The binder, an antibody Fv, covers a patch of helices and loops on a bacterial DUF7660 domain-containing protein, where hydrophobic side chains lie beside acidic ones. Nothing here is measured in a laboratory: the structures are computed, and each effect is judged from how a predicted interface rates.

Target: MIPYDKEIKSKADFLTFLTLYNQDLKSCPEEWSNRDLPSFLDALKEWIEDMEQYYINTKQEVPLDISWKVLSDMLMAARVYE

Starting design: VH: QVQLVQSGAEVKKPGASVKVSCKASGYNFTFSSISWVRQAPGQGLEWMGVINSKNNSSYAQKLQGRVTMTTDTSTSTAYMELRSLRSDDTAVYYCARKSLIGLDVWGQGTTVTVSS VL: DIQMTQSPSSLSASVGDRVTITCRASEDINILLSWYQQKPGKAPKLLIYAASNLYTGVPSRFSGSGSGTDFTLTISSLQPEDFATYYCQQFYSGNTFGQGTKLEIK

Binder residues are marked HC (heavy chain) or LC (light chain), and unmarked residues are the target's. Numbering is sequential along each chain, not by an antibody scheme. Each design modifies the working design, the best so far.

## Design 1

HC N52 in CDR-H2 hydrogen-bonds to the E31 backbone, framework LC Y49 grazes Y4, and the backbone of LC F91 in CDR-L3 bonds to S27. What is HC N52D with LC Y49H/F91E likely to do to binding?

Likely diminish it greatly. The model cannot place this binder reliably. The added carboxylates may be repelled by the acidic surface around E31.

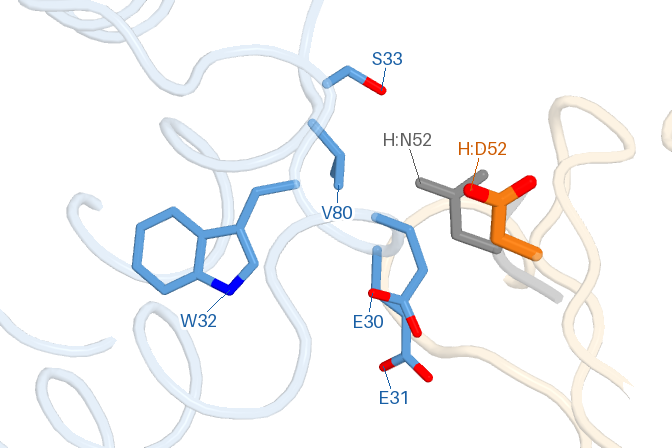
HC N52D near E31 and S33, with old side chains gray, new ones orange and target residues blue. These views use one predicted model apiece and draw its polar contacts as dashes; the text follows the consensus of the predictions, so the two can differ.

## Design 2

HC K54 lies against S33 and salt-bridges E82, LC Y55 in CDR-L2 rests on D5, and LC S93 has no steady partner. Would HC K54L with LC Y55K/S93N help or hurt the interaction?

Neither, by prediction. The leucine only brushes the target, the lysine still meets D5, and the asparagine grazes S27. The E82 salt bridge appears dispensable.

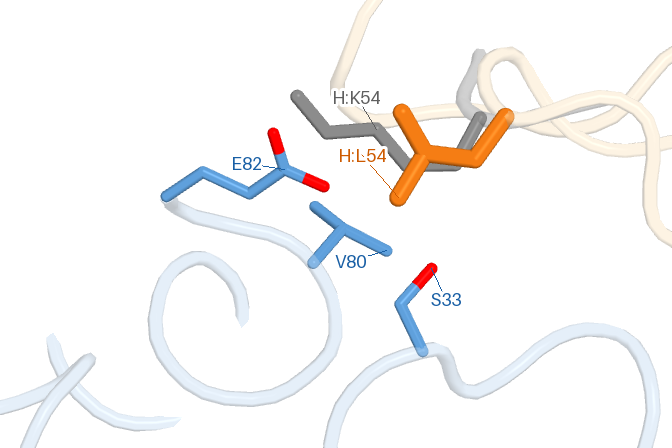
HC K54L beside S33, V80 and E82.

## Design 3

HC S99 in CDR-H3 makes no lasting contact, while LC F91 and LC Y92 bond to S27 through their backbones. Does HC S99H with LC F91S/Y92G outperform the working design?

No, it is predicted to underperform. The histidine reaches Y4 and the serine keeps its bond, but the glycine loses its own. Removing both rings may loosen CDR-L3.

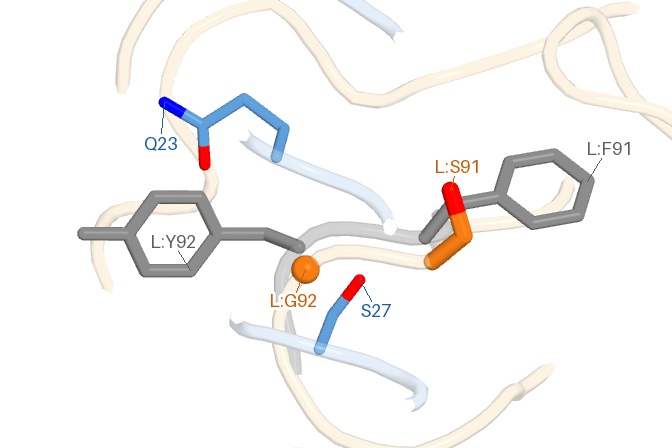
LC F91S/Y92G with Q23 and S27.

## Design 4

HC F31 in CDR-H1 sits against W47, Y54 and A77, its backbone bonded to R79. HC S58 skims E30, and LC Y49 skims Y4. Is the effect of HC F31N/S58W with LC Y49H on affinity positive, negative or null?

Strongly negative in the prediction, with no dependable complex. Asparagine seems a poor match for that hydrophobic patch, though the other mutations may contribute.

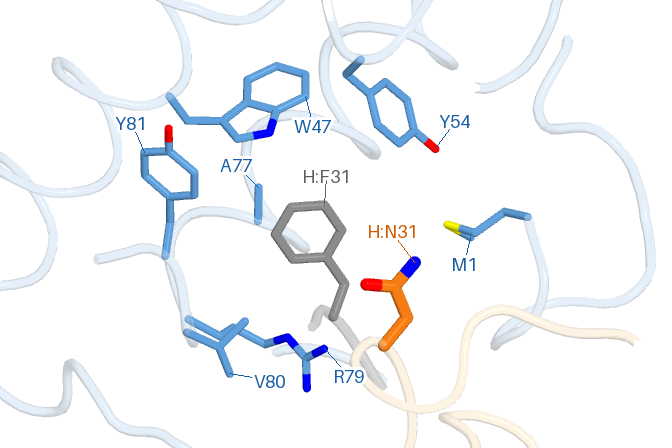
HC F31N among W47, Y54, A77 and R79.

## Design 5

LC Y49 touches Y4 only lightly. Is the LC Y49D variant a stronger binder?

No, it is predicted to be weaker. Aspartate finds no steady partner, and HC N28 loses contact with Y54. The ring may support the interface more than its light contact suggests, or the charge may sit badly near D5.

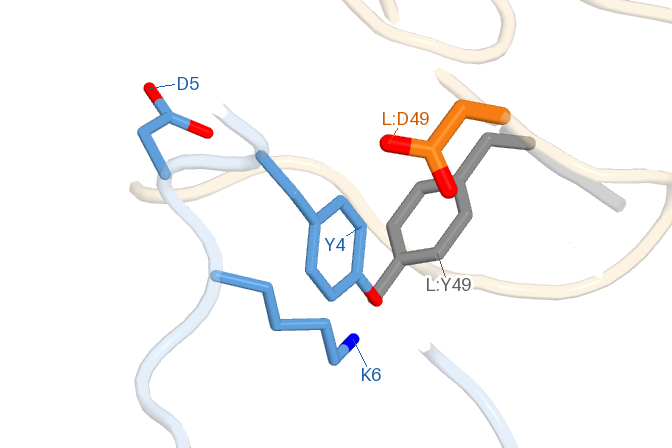
LC Y49D beside Y4, D5 and K6.

## Design 6

HC L100 in CDR-H3 nestles among F17, L20, Y21, D24 and M76. HC N52 holds E31, and LC Y49 borders Y4. What is HC N52L/L100A with LC Y49F likely to do to binding?

Likely diminish it sharply, as no convincing arrangement emerges. Alanine would leave the hydrophobic pocket underfilled, and leucine cannot make the asparagine's hydrogen bond. Either could be responsible.

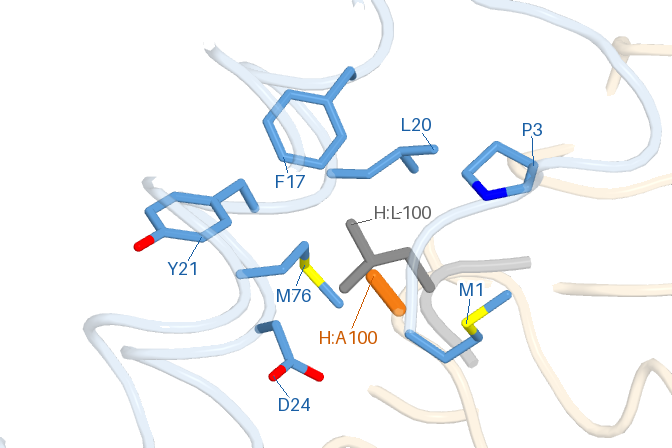
HC L100A with F17, L20, Y21 and M76.

## Design 7

LC Y49 brushes Y4, LC Y55 lies on D5, and the LC Y92 backbone bonds to S27. Would LC Y49F/Y55R/Y92T help or hurt?

Neither, really, in the model. Phenylalanine settles against Y4 and arginine salt-bridges D5, while threonine loses the S27 bond. Gains and losses may cancel, but LC Y49F looks an unlikely cause of the previous failure.

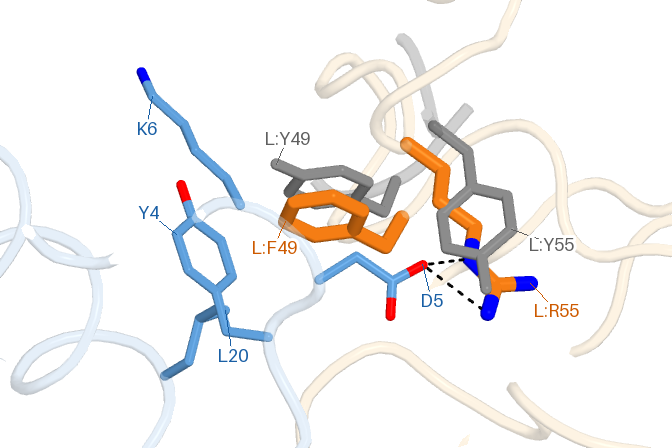
LC Y49F/Y55R near Y4, D5 and K6.

## Design 8

HC N28 in CDR-H1 contacts Y54, HC S58 just reaches E30, and the LC F91 backbone bonds to S27. Does HC N28A/S58K with LC F91L outperform the working design?

Yes, it is predicted to, and it becomes the working design. Alanine and leucine preserve the old contacts, while lysine adds a salt bridge to E30. That pairing is a plausible source of the gain, although no variant isolates it.

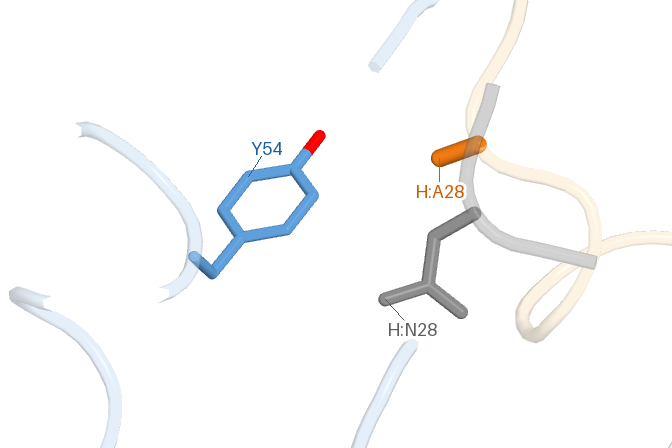
HC N28A next to Y54.

## Design 9

HC K98 in CDR-H3 salt-bridges D24 and E31, HC L100 fills its pocket, and LC N30 has no stable contact. Is the effect of HC K98L/L100F with LC N30G positive, negative or null?

Heavily negative for predicted affinity, and the binder's placement becomes uncertain. Leucine cannot balance the target's carboxylates, and phenylalanine may crowd the pocket.

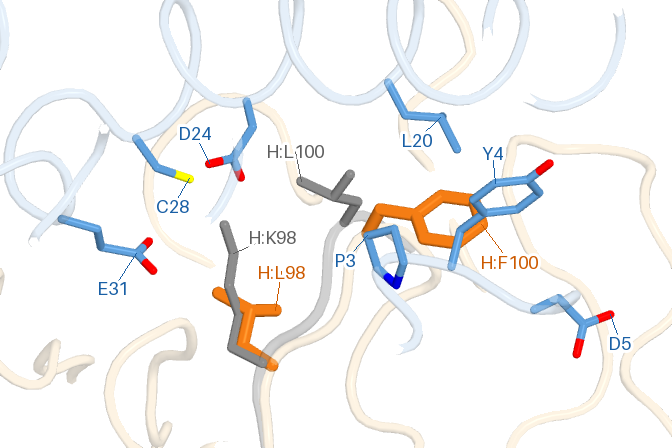
HC K98L/L100F laid onto the earlier design's pose, near L20, D24 and E31.

## Design 10

LC L32 in CDR-L1 leans on Q23. Is the LC L32F variant a stronger binder?

Yes, it is predicted to be stronger, and it is carried forward. The ring spans T19, L20 and Q23, probably burying more of the helix. The LC Y92 backbone switches from S27 to Q23, LC G94 bonds to S27, and HC K58 reaches C28.

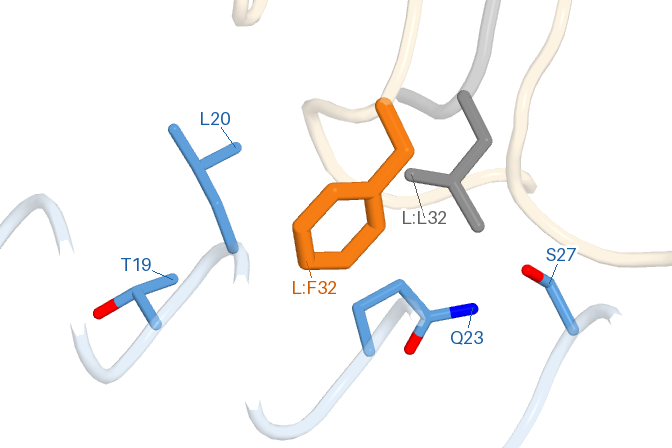
LC L32F against T19, L20 and Q23.

## Design 11

HC K98 pairs with D24 and E31, HC D104 has no steady partner, and LC T56 hydrogen-bonds to D5. What is HC K98S/D104E with LC T56D likely to do to binding?

Likely diminish it severely. Serine and aspartate both lose touch with the target, and glutamate only grazes P3 and Y4. Losing the lysine's salt bridges probably matters, and extra negative charge near D5 may compound it.

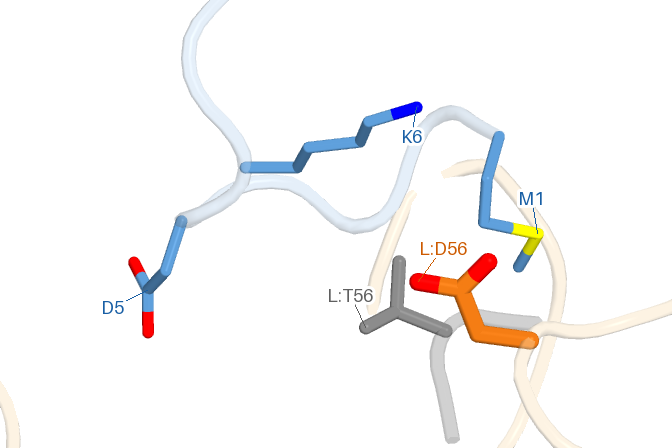
LC T56D near M1, D5 and K6.

## Design 12

HC T30 skims V80, HC F31 contacts M1, W47, Y54, A77 and V80, and LC Y55 rests on D5. Would HC T30S/F31L with LC Y55D help or hurt?

Help, the model predicts, so this becomes the working design. Serine still skims V80. Leucine lies against I2, W47, A77 and V80, keeping the backbone bond to R79, and aspartate salt-bridges K6.

The target's N-terminal stretch apparently resettles: HC A28 bonds to the M1 backbone, HC S32 meets P3 and HC R97 pairs with D5, while HC I101, LC Y49 and LC T56 give up contacts with D5. A better overall fit may explain the gain, but no single mutation can be credited.

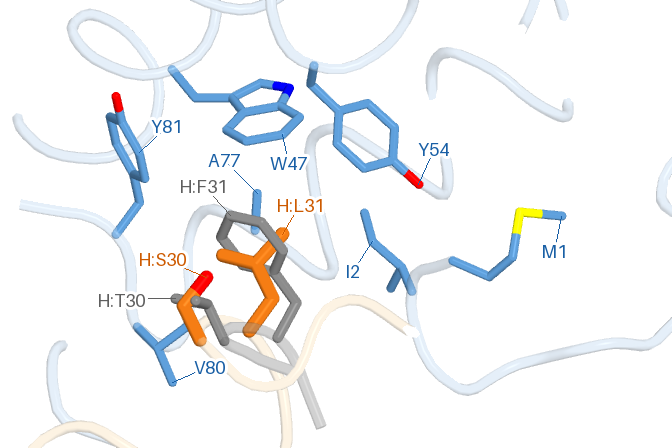
HC T30S/F31L among I2, W47, A77 and V80.

## Design 13

LC S93 lies just within reach of S27. Does LC S93D outperform the working design?

No, they are predicted to perform alike. Aspartate remains peripheral, which may explain the tolerance, although LC L91 and LC G94 each lose a bond to S27.

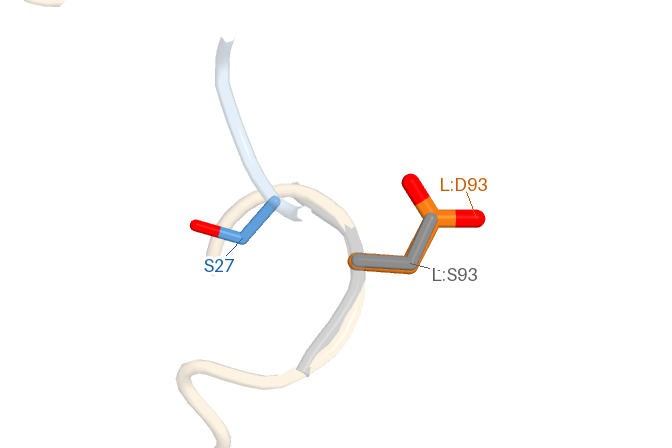
LC S93D beside S27.

## Design 14

HC I101 in CDR-H3 now only grazes Y4, K6 and L20. Is the effect of HC I101T on affinity positive, negative or null?

Null, as computed. Threonine rests on Y4, while some light-chain hydrogen bonds to K6 and S27 disappear. A smaller branched side chain seems sufficient here.

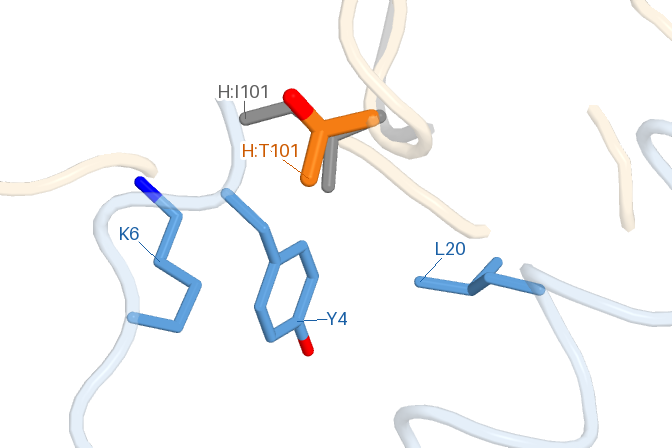
HC I101T with Y4, K6 and L20.

## Design 15

HC S33 in CDR-H1 hydrogen-bonds to E31, HC I101 brushes Y4, K6 and L20, and LC F32 covers T19, L20 and Q23. Is HC S33K/I101W with LC F32Y a stronger binder?

No, it is predicted to be far weaker, with no trustworthy binding mode. Every replacement is larger, so crowding may outweigh any attraction between lysine and E31.

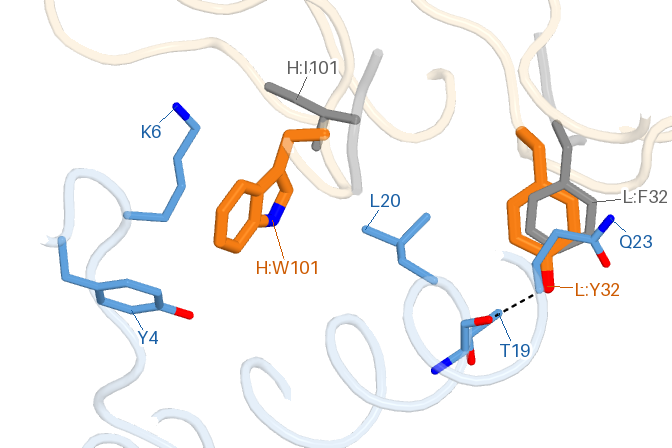
HC I101W and LC F32Y near Y4, L20 and Q23.

## Design 16

HC V50 in CDR-H2 sits against E31. What is HC V50I likely to do to binding?

Likely diminish it. Isoleucine only skims C28 and E31, HC K98 no longer lies closely against E31, and HC N56 loosens from S33. The extra carbon seems to disturb a snug fit.

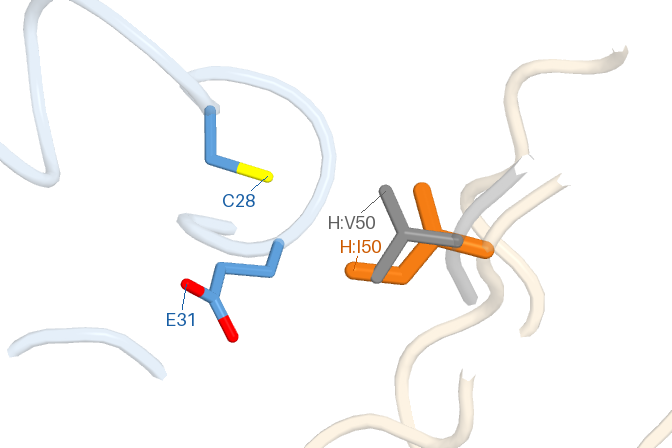
HC V50I beside C28 and E31.

## Design 17

HC L100 occupies its hydrophobic pocket, LC D55 pairs with K6, and the LC L91 backbone bonds to S27. Would HC L100N with LC D55R/L91D help or hurt?

Hurt, according to the prediction. Asparagine keeps F17 and L20 and gains a backbone bond to P3, but loses Y4, Y21, D24 and M76. Arginine moves to D5, while aspartate retains the S27 bond. Poorer pocket filling and the lost K6 salt bridge may both count.

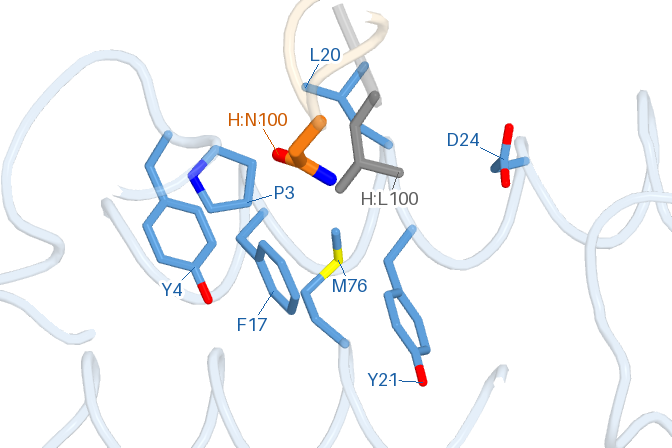
HC L100N among P3, F17, L20 and M76.

## Design 18

HC G26 grazes M1, HC N52 bonds to E31 and S33 and touches V80, and LC F32 covers T19, L20 and Q23. Does HC G26K/N52R with LC F32Y outperform the working design?

No, it is predicted to underperform badly. Arginine keeps the hydrogen bonds but fits less closely against E31, tyrosine loses T19, and lysine finds no partner. HC A28 also loses its bond to M1. These modest changes do not fully explain so large a drop.

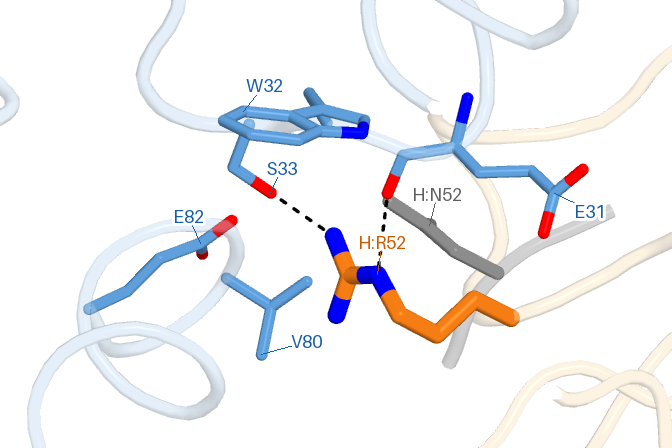
HC N52R near E31, S33 and V80.

## What the target wants

The best is Design 12, which carries HC N28A/T30S/F31L/S58K and LC L32F/Y55D/F91L. It is predicted to bind far better than the start, with a confidently modelled interface.

Final design: VH: QVQLVQSGAEVKKPGASVKVSCKASGYAFSLSSISWVRQAPGQGLEWMGVINSKNNSKYAQKLQGRVTMTTDTSTSTAYMELRSLRSDDTAVYYCARKSLIGLDVWGQGTTVTVSS VL: DIQMTQSPSSLSASVGDRVTITCRASEDINIFLSWYQQKPGKAPKLLIYAASNLDTGVPSRFSGSGSGTDFTLTISSLQPEDFATYYCQQLYSGNTFGQGTKLEIK

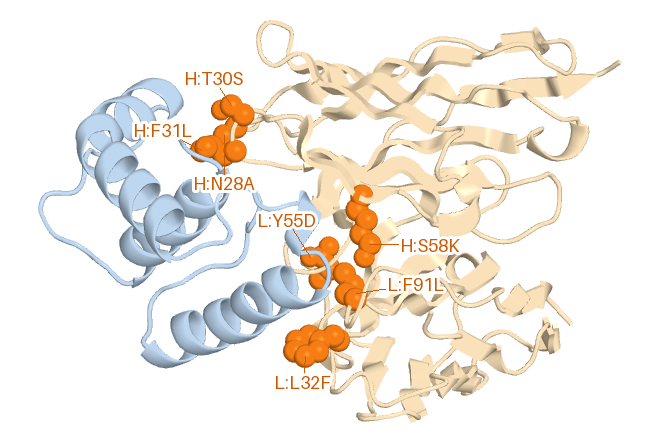
The final complex, with the target pale blue, the binder pale orange and side chains that differ from the start as orange spheres.

The predictions favor hydrophobic side chains of suitable size: leucine at HC 100 against F17, L20, Y21 and M76, leucine or phenylalanine at HC 31 against W47 and A77, and phenylalanine at LC 32 across T19, L20 and Q23. That last is the only gain traced to a single mutation.

Around E31, they favor lysine at HC 98, which also pairs with D24, and compact neighbors: HC S33, HC V50 and HC N52. Lysine at HC 58 near E30 and aspartate at LC 55 near K6 both belong to improved combinations. HC 54 and LC 93 appear tolerant, and HC 101 accepts threonine.

The predictions argue most directly against aspartate at LC 49 and isoleucine at HC 50. They also discourage replacing HC N52, HC K98 or HC L100, or putting tyrosine at LC 32, though that evidence comes only from combined mutations.